Mutating a nanobody against an IclR family regulator

The target is an IclR family transcriptional regulator from Burkholderiaceae: MMSLVNTAIGRSFAAGMTDDVLAGLLADEPVRLAGRAAQADDAFRARLAQIRDEGLDFAFDAPVPGIATVAAPVFDHTGSIRLVIAIIGSSRGFPRGPDSALAQALLAATRRLSWRFGWIGA

The starting nanobody, numbered sequentially along its chain: DVQLVESGGGLVQPGGSLRLSCAYSGSTYNIQMYDWYRQAPGKERELVAGIGGPDFPGADSTNYADSVKGRFTISRDSAKNTVYLQMNSLKPEDTAVYYCNALSITTSGIYDYWGQGTQVTVSS

Predicted starting complex, target first:
Amino acid sequence: MMSLVNTAIGRSFAAGMTDDVLAGLLADEPVRLAGRAAQADDAFRARLAQIRDEGLDFAFDAPVPGIATVAAPVFDHTGSIRLVIAIIGSSRGFPRGPDSALAQALLAATRRLSWRFGWIGA
Amino acid sequence: DVQLVESGGGLVQPGGSLRLSCAYSGSTYNIQMYDWYRQAPGKERELVAGIGGPDFPGADSTNYADSVKGRFTISRDSAKNTVYLQMNSLKPEDTAVYYCNALSITTSGIYDYWGQGTQVTVSS
Repeated sequence: MMSLVNTAIGRSFAAGMTDDVLAGLLADEPVRLAGRAAQADDAFRARLAQIRDEGLDFAFDAPVPGIATVAAPVFDHTGSIRLVIAIIGSSRGFPRGPDSALAQALLAATRRLSWRFGWIGA
Repeated sequence: DVQLVESGGGLVQPGGSLRLSCAYSGSTYNIQMYDWYRQAPGKERELVAGIGGPDFPGADSTNYADSVKGRFTISRDSAKNTVYLQMNSLKPEDTAVYYCNALSITTSGIYDYWGQGTQVTVSS
């Protein structure tokens, strides 16, 4: 089971959840991965707000050294998360920041998929 | 790689109909969406209609730009490897080059494949 706190994919799912749903999942011990307890601290919540604003998240060398990920949520017509799209590669040379060509391509792709599922925007 | 070839464009009077075809071939595994775009002279390319790829969630799910809702219908015949755009009640503002697009998302990258386009002209 993927960590909601420690992975870009997990944080992208969490960013699309309501506060009540997220709080329930973070209290559940079986959703913890890689030996770290899920924590709803101020840094985590700030990161989720950033994801909601930018539409994506990155992870470098964590939880797996040498691996980088950029992930973004896809929404449906109800505004609920339908799925998360992730691009994975070597952390050496992986594009950084939301303005990179890869990040912009991912954002465009997830917006097109969300549009297909009837999403009207935030 | 995916190859897309559009056909079915032409000259039609206002109120008329056309059906565009987009024949697709090649490595079509992992196509999430097939879309129709159009580009009128002096304007930016715009998304017109989209339909899900056959192997992904929401495969037959469709959506349309507001300007064409109720007049255009996108469909896919996977046995013929073809996506269609049925265009009814055509208006002069529908005049454009129409492009078929396939969107492929893999764990290593995001790829757009484009056809060469087919001209639709709506004129009296």

All structures and binding effects here are computed, not measured.

The first step, D35N with L103F, is predicted to destabilize the complex severely. In the starting design, CDR1 residue D35 forms a salt bridge with the target's helical R112, while L103 in CDR3 packs against R112 and A109. The variant has no reliable pose, so lost charge and added bulk are both only suspects.

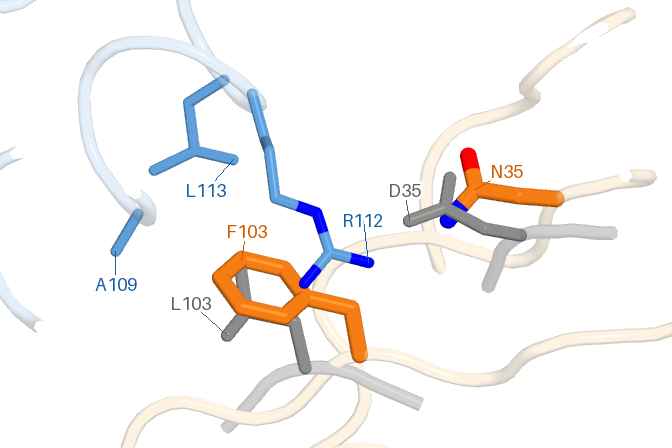
D35N and L103F near target A109, R112 and L113, with old side chains gray, new ones orange and target residues blue. Throughout, dashed lines are the polar contacts of just the one model drawn; only those that persist from model to model count as bonds in the text.

G52D with I110Y brings a large drop in predicted binding. G52 in CDR2 only grazes target R116, but I110 in CDR3 nestles against I87, A105, L106 and A109. Tyrosine may be too large for that hydrophobic patch, though the variant cannot be placed with confidence.

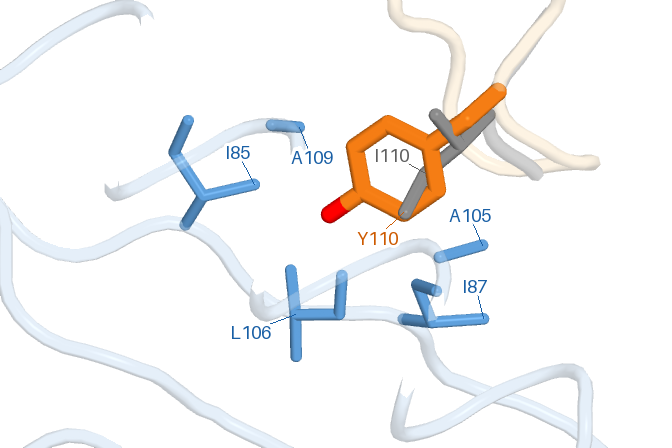
I110Y beside target I87, A105, L106 and A109.

With D35Y and L103E, the nanobody is expected to bind far more loosely. No dependable pose emerges, but the pair removes the carboxylate that meets target R112 and puts a charge beside nonpolar A109. Either could be costly.

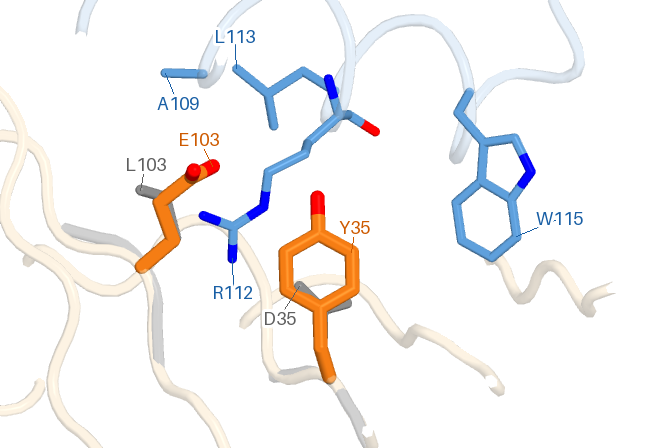
D35Y and L103E, overlaid on the earlier pose, near target A109 and R112.

L103V with G109F destabilizes the modelled complex. Valine shortens the side chain lying on target A109 and R112, and phenylalanine adds a ring where CDR3 skims I87. With the pose uncertain, a gap and a clash are both plausible.

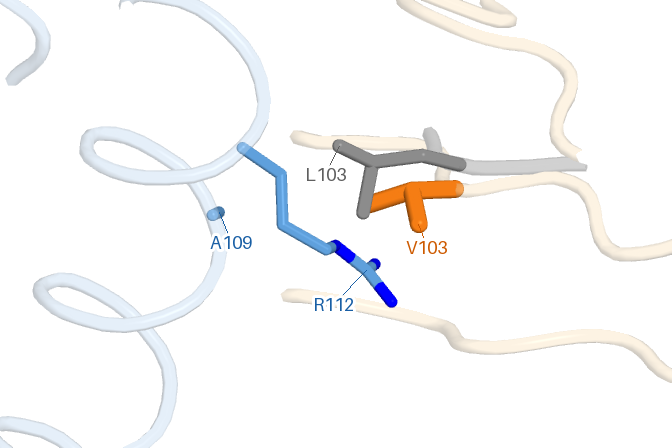
L103V beside target A109 and R112.

For G50R with S108G, computed binding falls sharply, leaving no convincing pose. G50 in CDR2 brushes target W115, and S108 in CDR3 brushes I87 and I88. Such light contacts explain little, although an added arginine could be crowded or repelled along this arginine-rich helix.

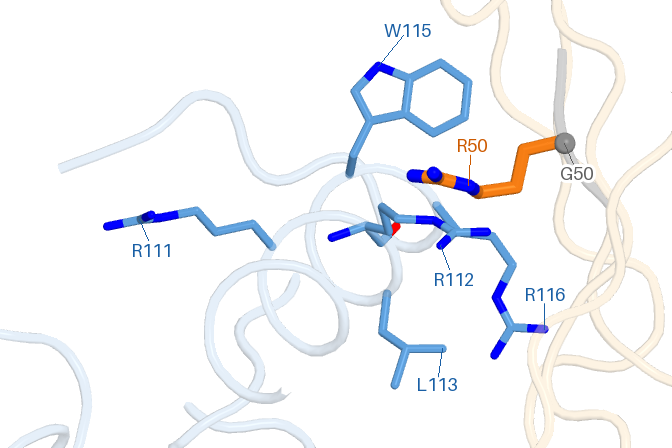
G50R, overlaid on the earlier pose, near target R112, W115 and R116.

Carrying S108T and Y111T, the nanobody is predicted to bind more tightly. T108 touches target I87 and I88 as lightly as serine did, and CDR3 position 111 has no lasting contact before or after, so the contacts do not explain the gain. Both mutations are carried forward in the best design so far.

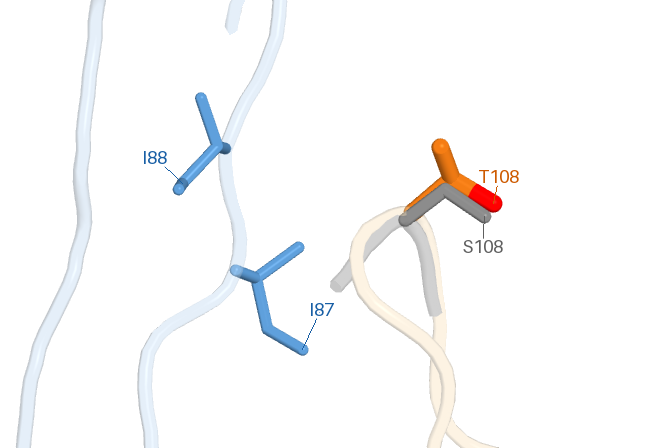
S108T beside target I87 and I88.

L103E with T107F is predicted to destabilize that complex greatly. Besides replacing the leucine on target A109 and R112, it alters a CDR3 residue whose backbone hydrogen-bonds to the backbone of I88, on a target strand. Phenylalanine could in principle keep that bond, but there is no trustworthy pose to check.

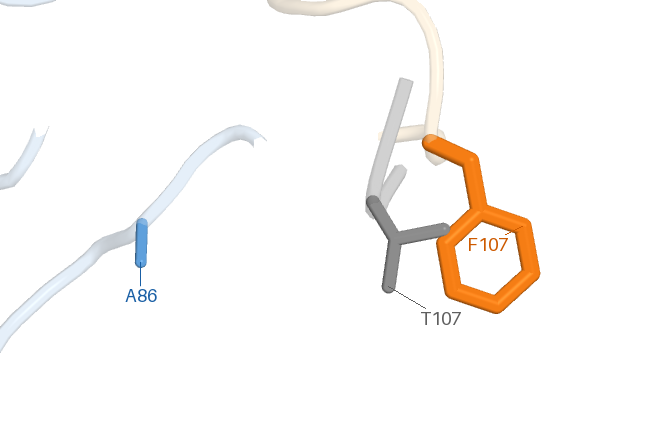
T107F, overlaid on the earlier pose, near target A86.

G50S with L103G gives a steep decrease in predicted binding and an unresolved pose. Serine adds a little volume near target W115, while glycine removes the side chain covering A109 and R112. The lost packing seems the likelier cause, though the pair does not isolate it.

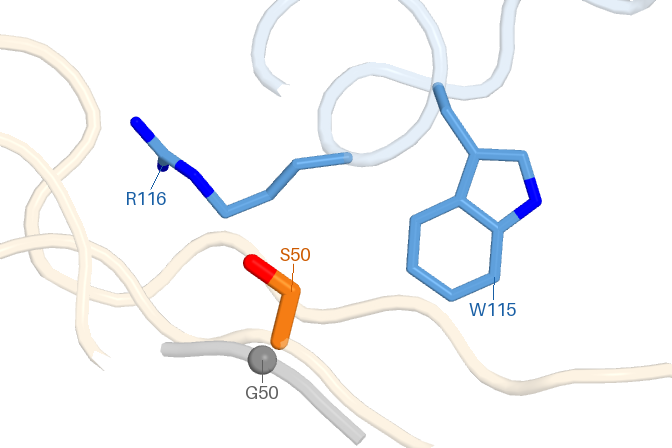
G50S near target W115 and R116.

With I105L and T106K in CDR3, the nanobody is expected to bind more loosely. L105 keeps isoleucine's contact with target I85 and also reaches A109, while K106, like threonine, only skirts A86 and I87. However, the nanobody's I110 loses A109 and its M33 loses W115, suggesting that the new contact comes at the expense of existing packing.

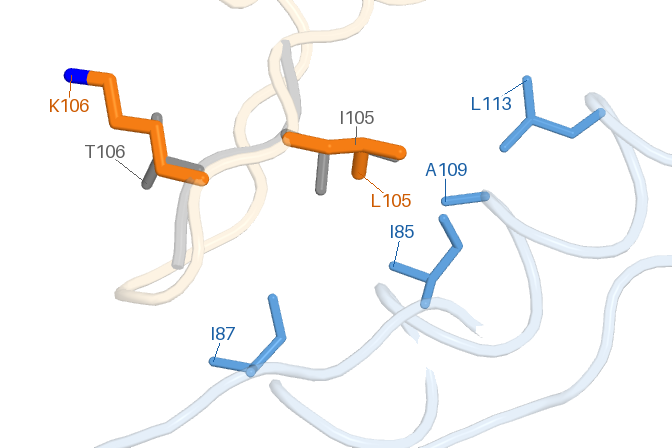
I105L and T106K near target I85, I87, A109 and L113.

P57L with I110Y strongly destabilizes the predicted complex, and no pose is credible. P57 in CDR2 makes a backbone hydrogen bond to target R116, which may depend on proline shaping the loop. I110Y has now fared badly with different partners, which hints that the patch around target L106 suits isoleucine better.

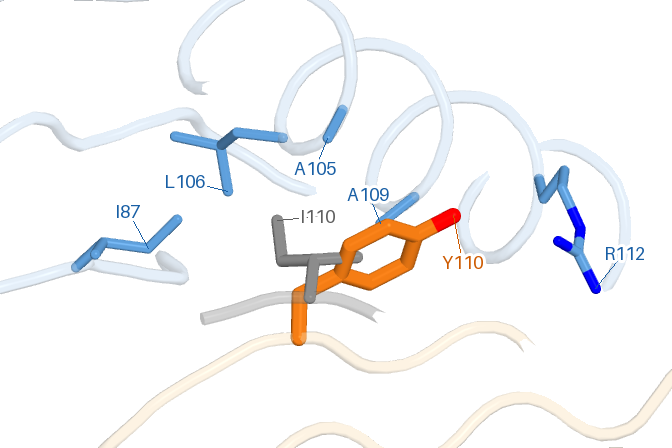
I110Y among target I87, A105, L106 and A109.

D35E with G58D increases predicted binding. E35 retains the salt bridge to target R112. D58 in CDR2 keeps glycine's backbone hydrogen bond to R116, and adds a salt bridge to R82 and packing against F117. The nanobody gives up P57's bond to R116 and M33's contact with W115. Pairing another arginine plausibly outweighs those losses, though the longer acid at 35 may also contribute. Both mutations join the best design so far.

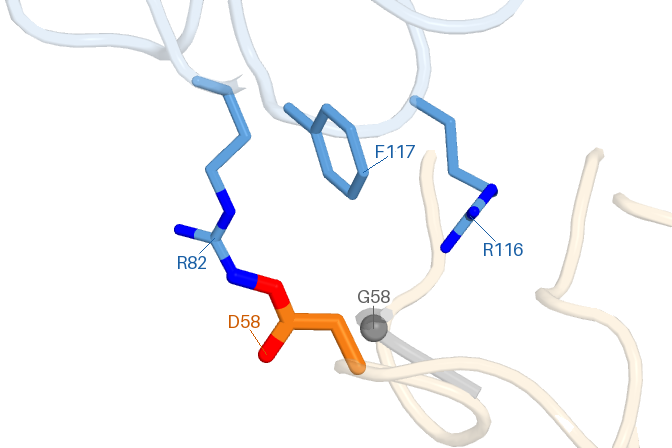
G58D beside target R82, R116 and F117.

With T108L and D112W, the modelled nanobody binds more loosely. Position 108 still just grazes target I87 and I88. The nanobody's D112, in CDR3, had a salt bridge to the target's R112, whereas tryptophan merely packs on that arginine and A109. Nanobody N101 also loses its hydrogen bond to the arginine, and L103 its packing there. An aromatic ring seems a poor substitute for this polar network.

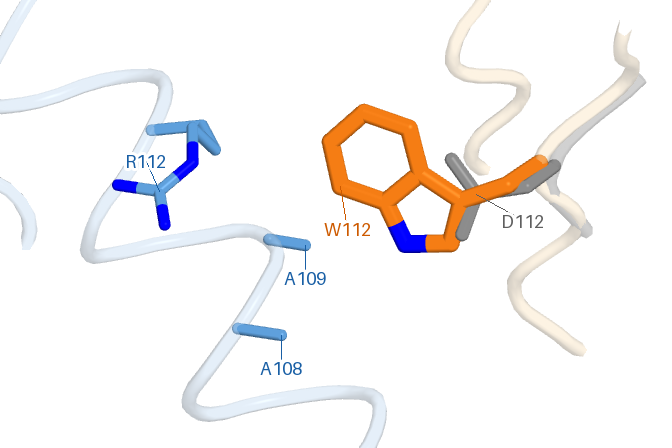
D112W beside target A108, A109 and R112.

M33F with N101H is predicted to destabilize the complex badly. M33 in CDR1 lies across target R112, L113 and R116, and N101 in CDR3 hydrogen-bonds to R112. Rigid rings may fit poorly around that arginine, but the pose is too uncertain to tell.

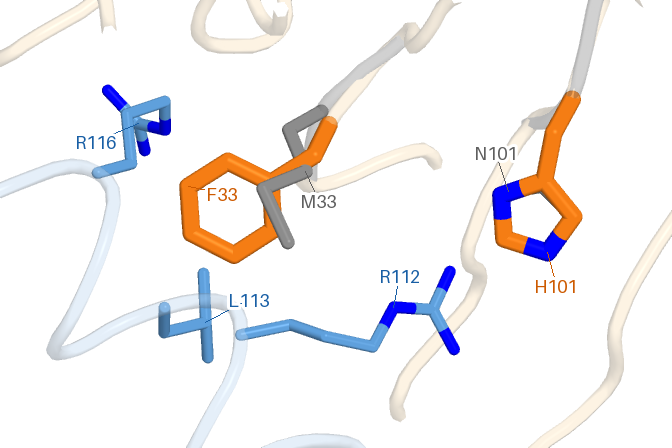
M33F and N101H, overlaid on the earlier pose, near target R112, L113 and R116.

M33D with G109S leaves predicted binding about the same. D33 forms salt bridges with target R112 and R116 and still packs on R116, but loses methionine's contact with L113. S109, like glycine, hardly meets I87. Elsewhere in the nanobody, Q32 gains a backbone hydrogen bond to R116 and E35 packs on R112, while framework Y37 loses its hydrogen bond to R112. Gains and losses appear to cancel, and neither mutation is kept.

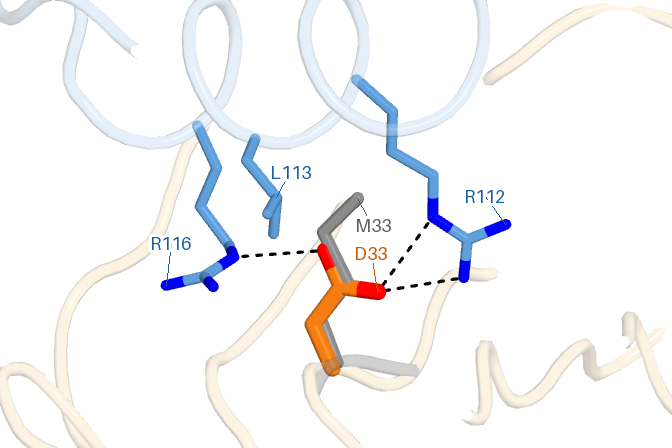
M33D beside target R112, L113 and R116.

With L103F and T107F, the nanobody is expected to bind much more loosely. Rings replace both the leucine on target A109 and R112 and the threonine whose backbone pairs with I88. Each mutation has appeared in another poor variant, and without a firm pose the blame cannot be divided.

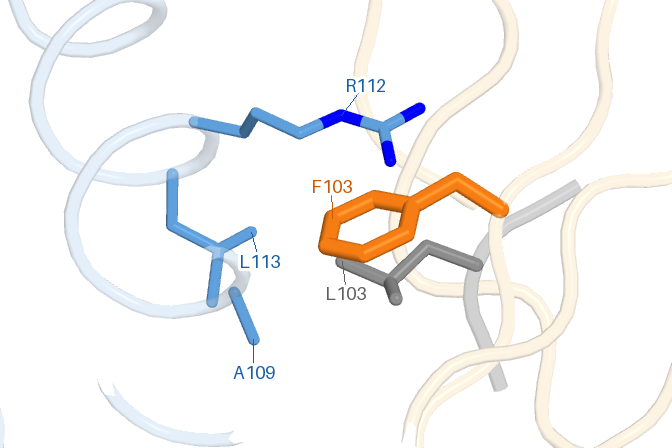
L103F near target A109, R112 and L113.

Q32V with M33E, both in CDR1, stabilizes the predicted complex. Glutamine had only brushed target L113 and R116, whereas V32 packs on L113 and makes a backbone hydrogen bond to R116. E33 gives up methionine's packing on R112 but keeps L113 and R116, adding a salt bridge to the latter. F56 in CDR2 also settles onto target L83 and L113. Glutamate may be long enough to supply both charge and the L113 packing that aspartate lacked, though valine could share the credit. This becomes the best design so far.

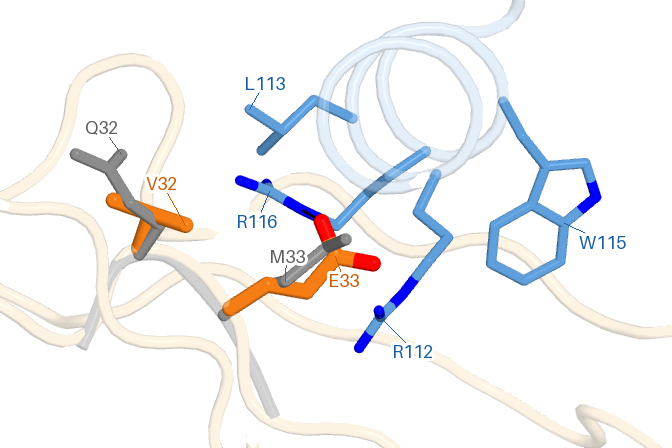
Q32V and M33E near target R112, L113 and R116.

A59L with L103D produces a large decrease in computed binding, with no reliable pose. A59 in CDR2 is only just in touch with target R116, while L103 packs on A109 and R112. Even next to an arginine, position 103 may need leucine's shape more than a negative charge.

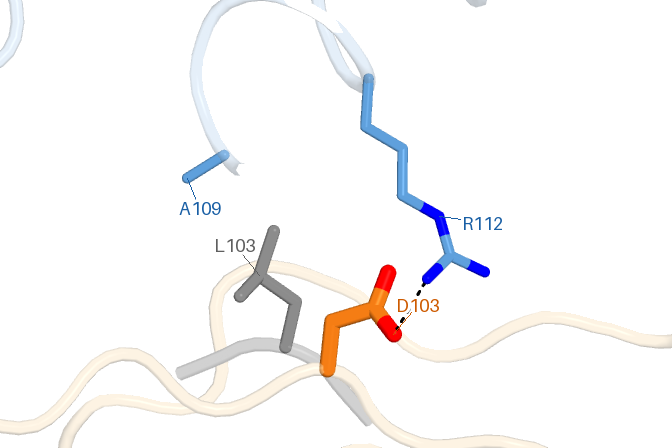
L103D beside target A109 and R112.

The best design overall carries Q32V, M33E, D35E, G58D, S108T and Y111T. It has a confidently modelled interface and is predicted to bind far better than the start: DVQLVESGGGLVQPGGSLRLSCAYSGSTYNIVEYEWYRQAPGKERELVAGIGGPDFPDADSTNYADSVKGRFTISRDSAKNTVYLQMNSLKPEDTAVYYCNALSITTTGITDYWGQGTQVTVSS

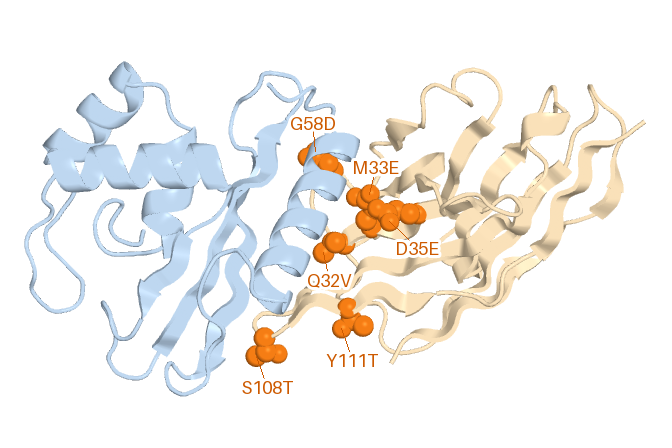
The final complex, with the target pale blue, the nanobody pale orange and the mutated side chains as orange spheres.

The predictions favor a binder that meets this target's arginines with acids. Nanobody E35 and D112 pair with target R112, supported by hydrogen bonds from Y37 and N101. E33 pairs with R116, and D58 with R82, while the backbones of V32, D58 and framework S61 also hydrogen-bond to R116.

Around those charges, the models favor closely fitting nonpolar side chains: nanobody V32 and F56 on target L113, F56 and P57 on L83, L47 on W115, L103 on A109 and R112, I105 on I85, and I110 in the patch around L106. Nanobody T107 pairs its backbone with target I88, and N63 hydrogen-bonds to the backbone of W115.

They disfavor removing the acids at nanobody positions 35 and 112, putting rings at 101, 107 or 110, and replacing L103, where larger, smaller and acidic residues all appeared in poorer variants. Since every mutation came with a partner, these preferences remain inferences.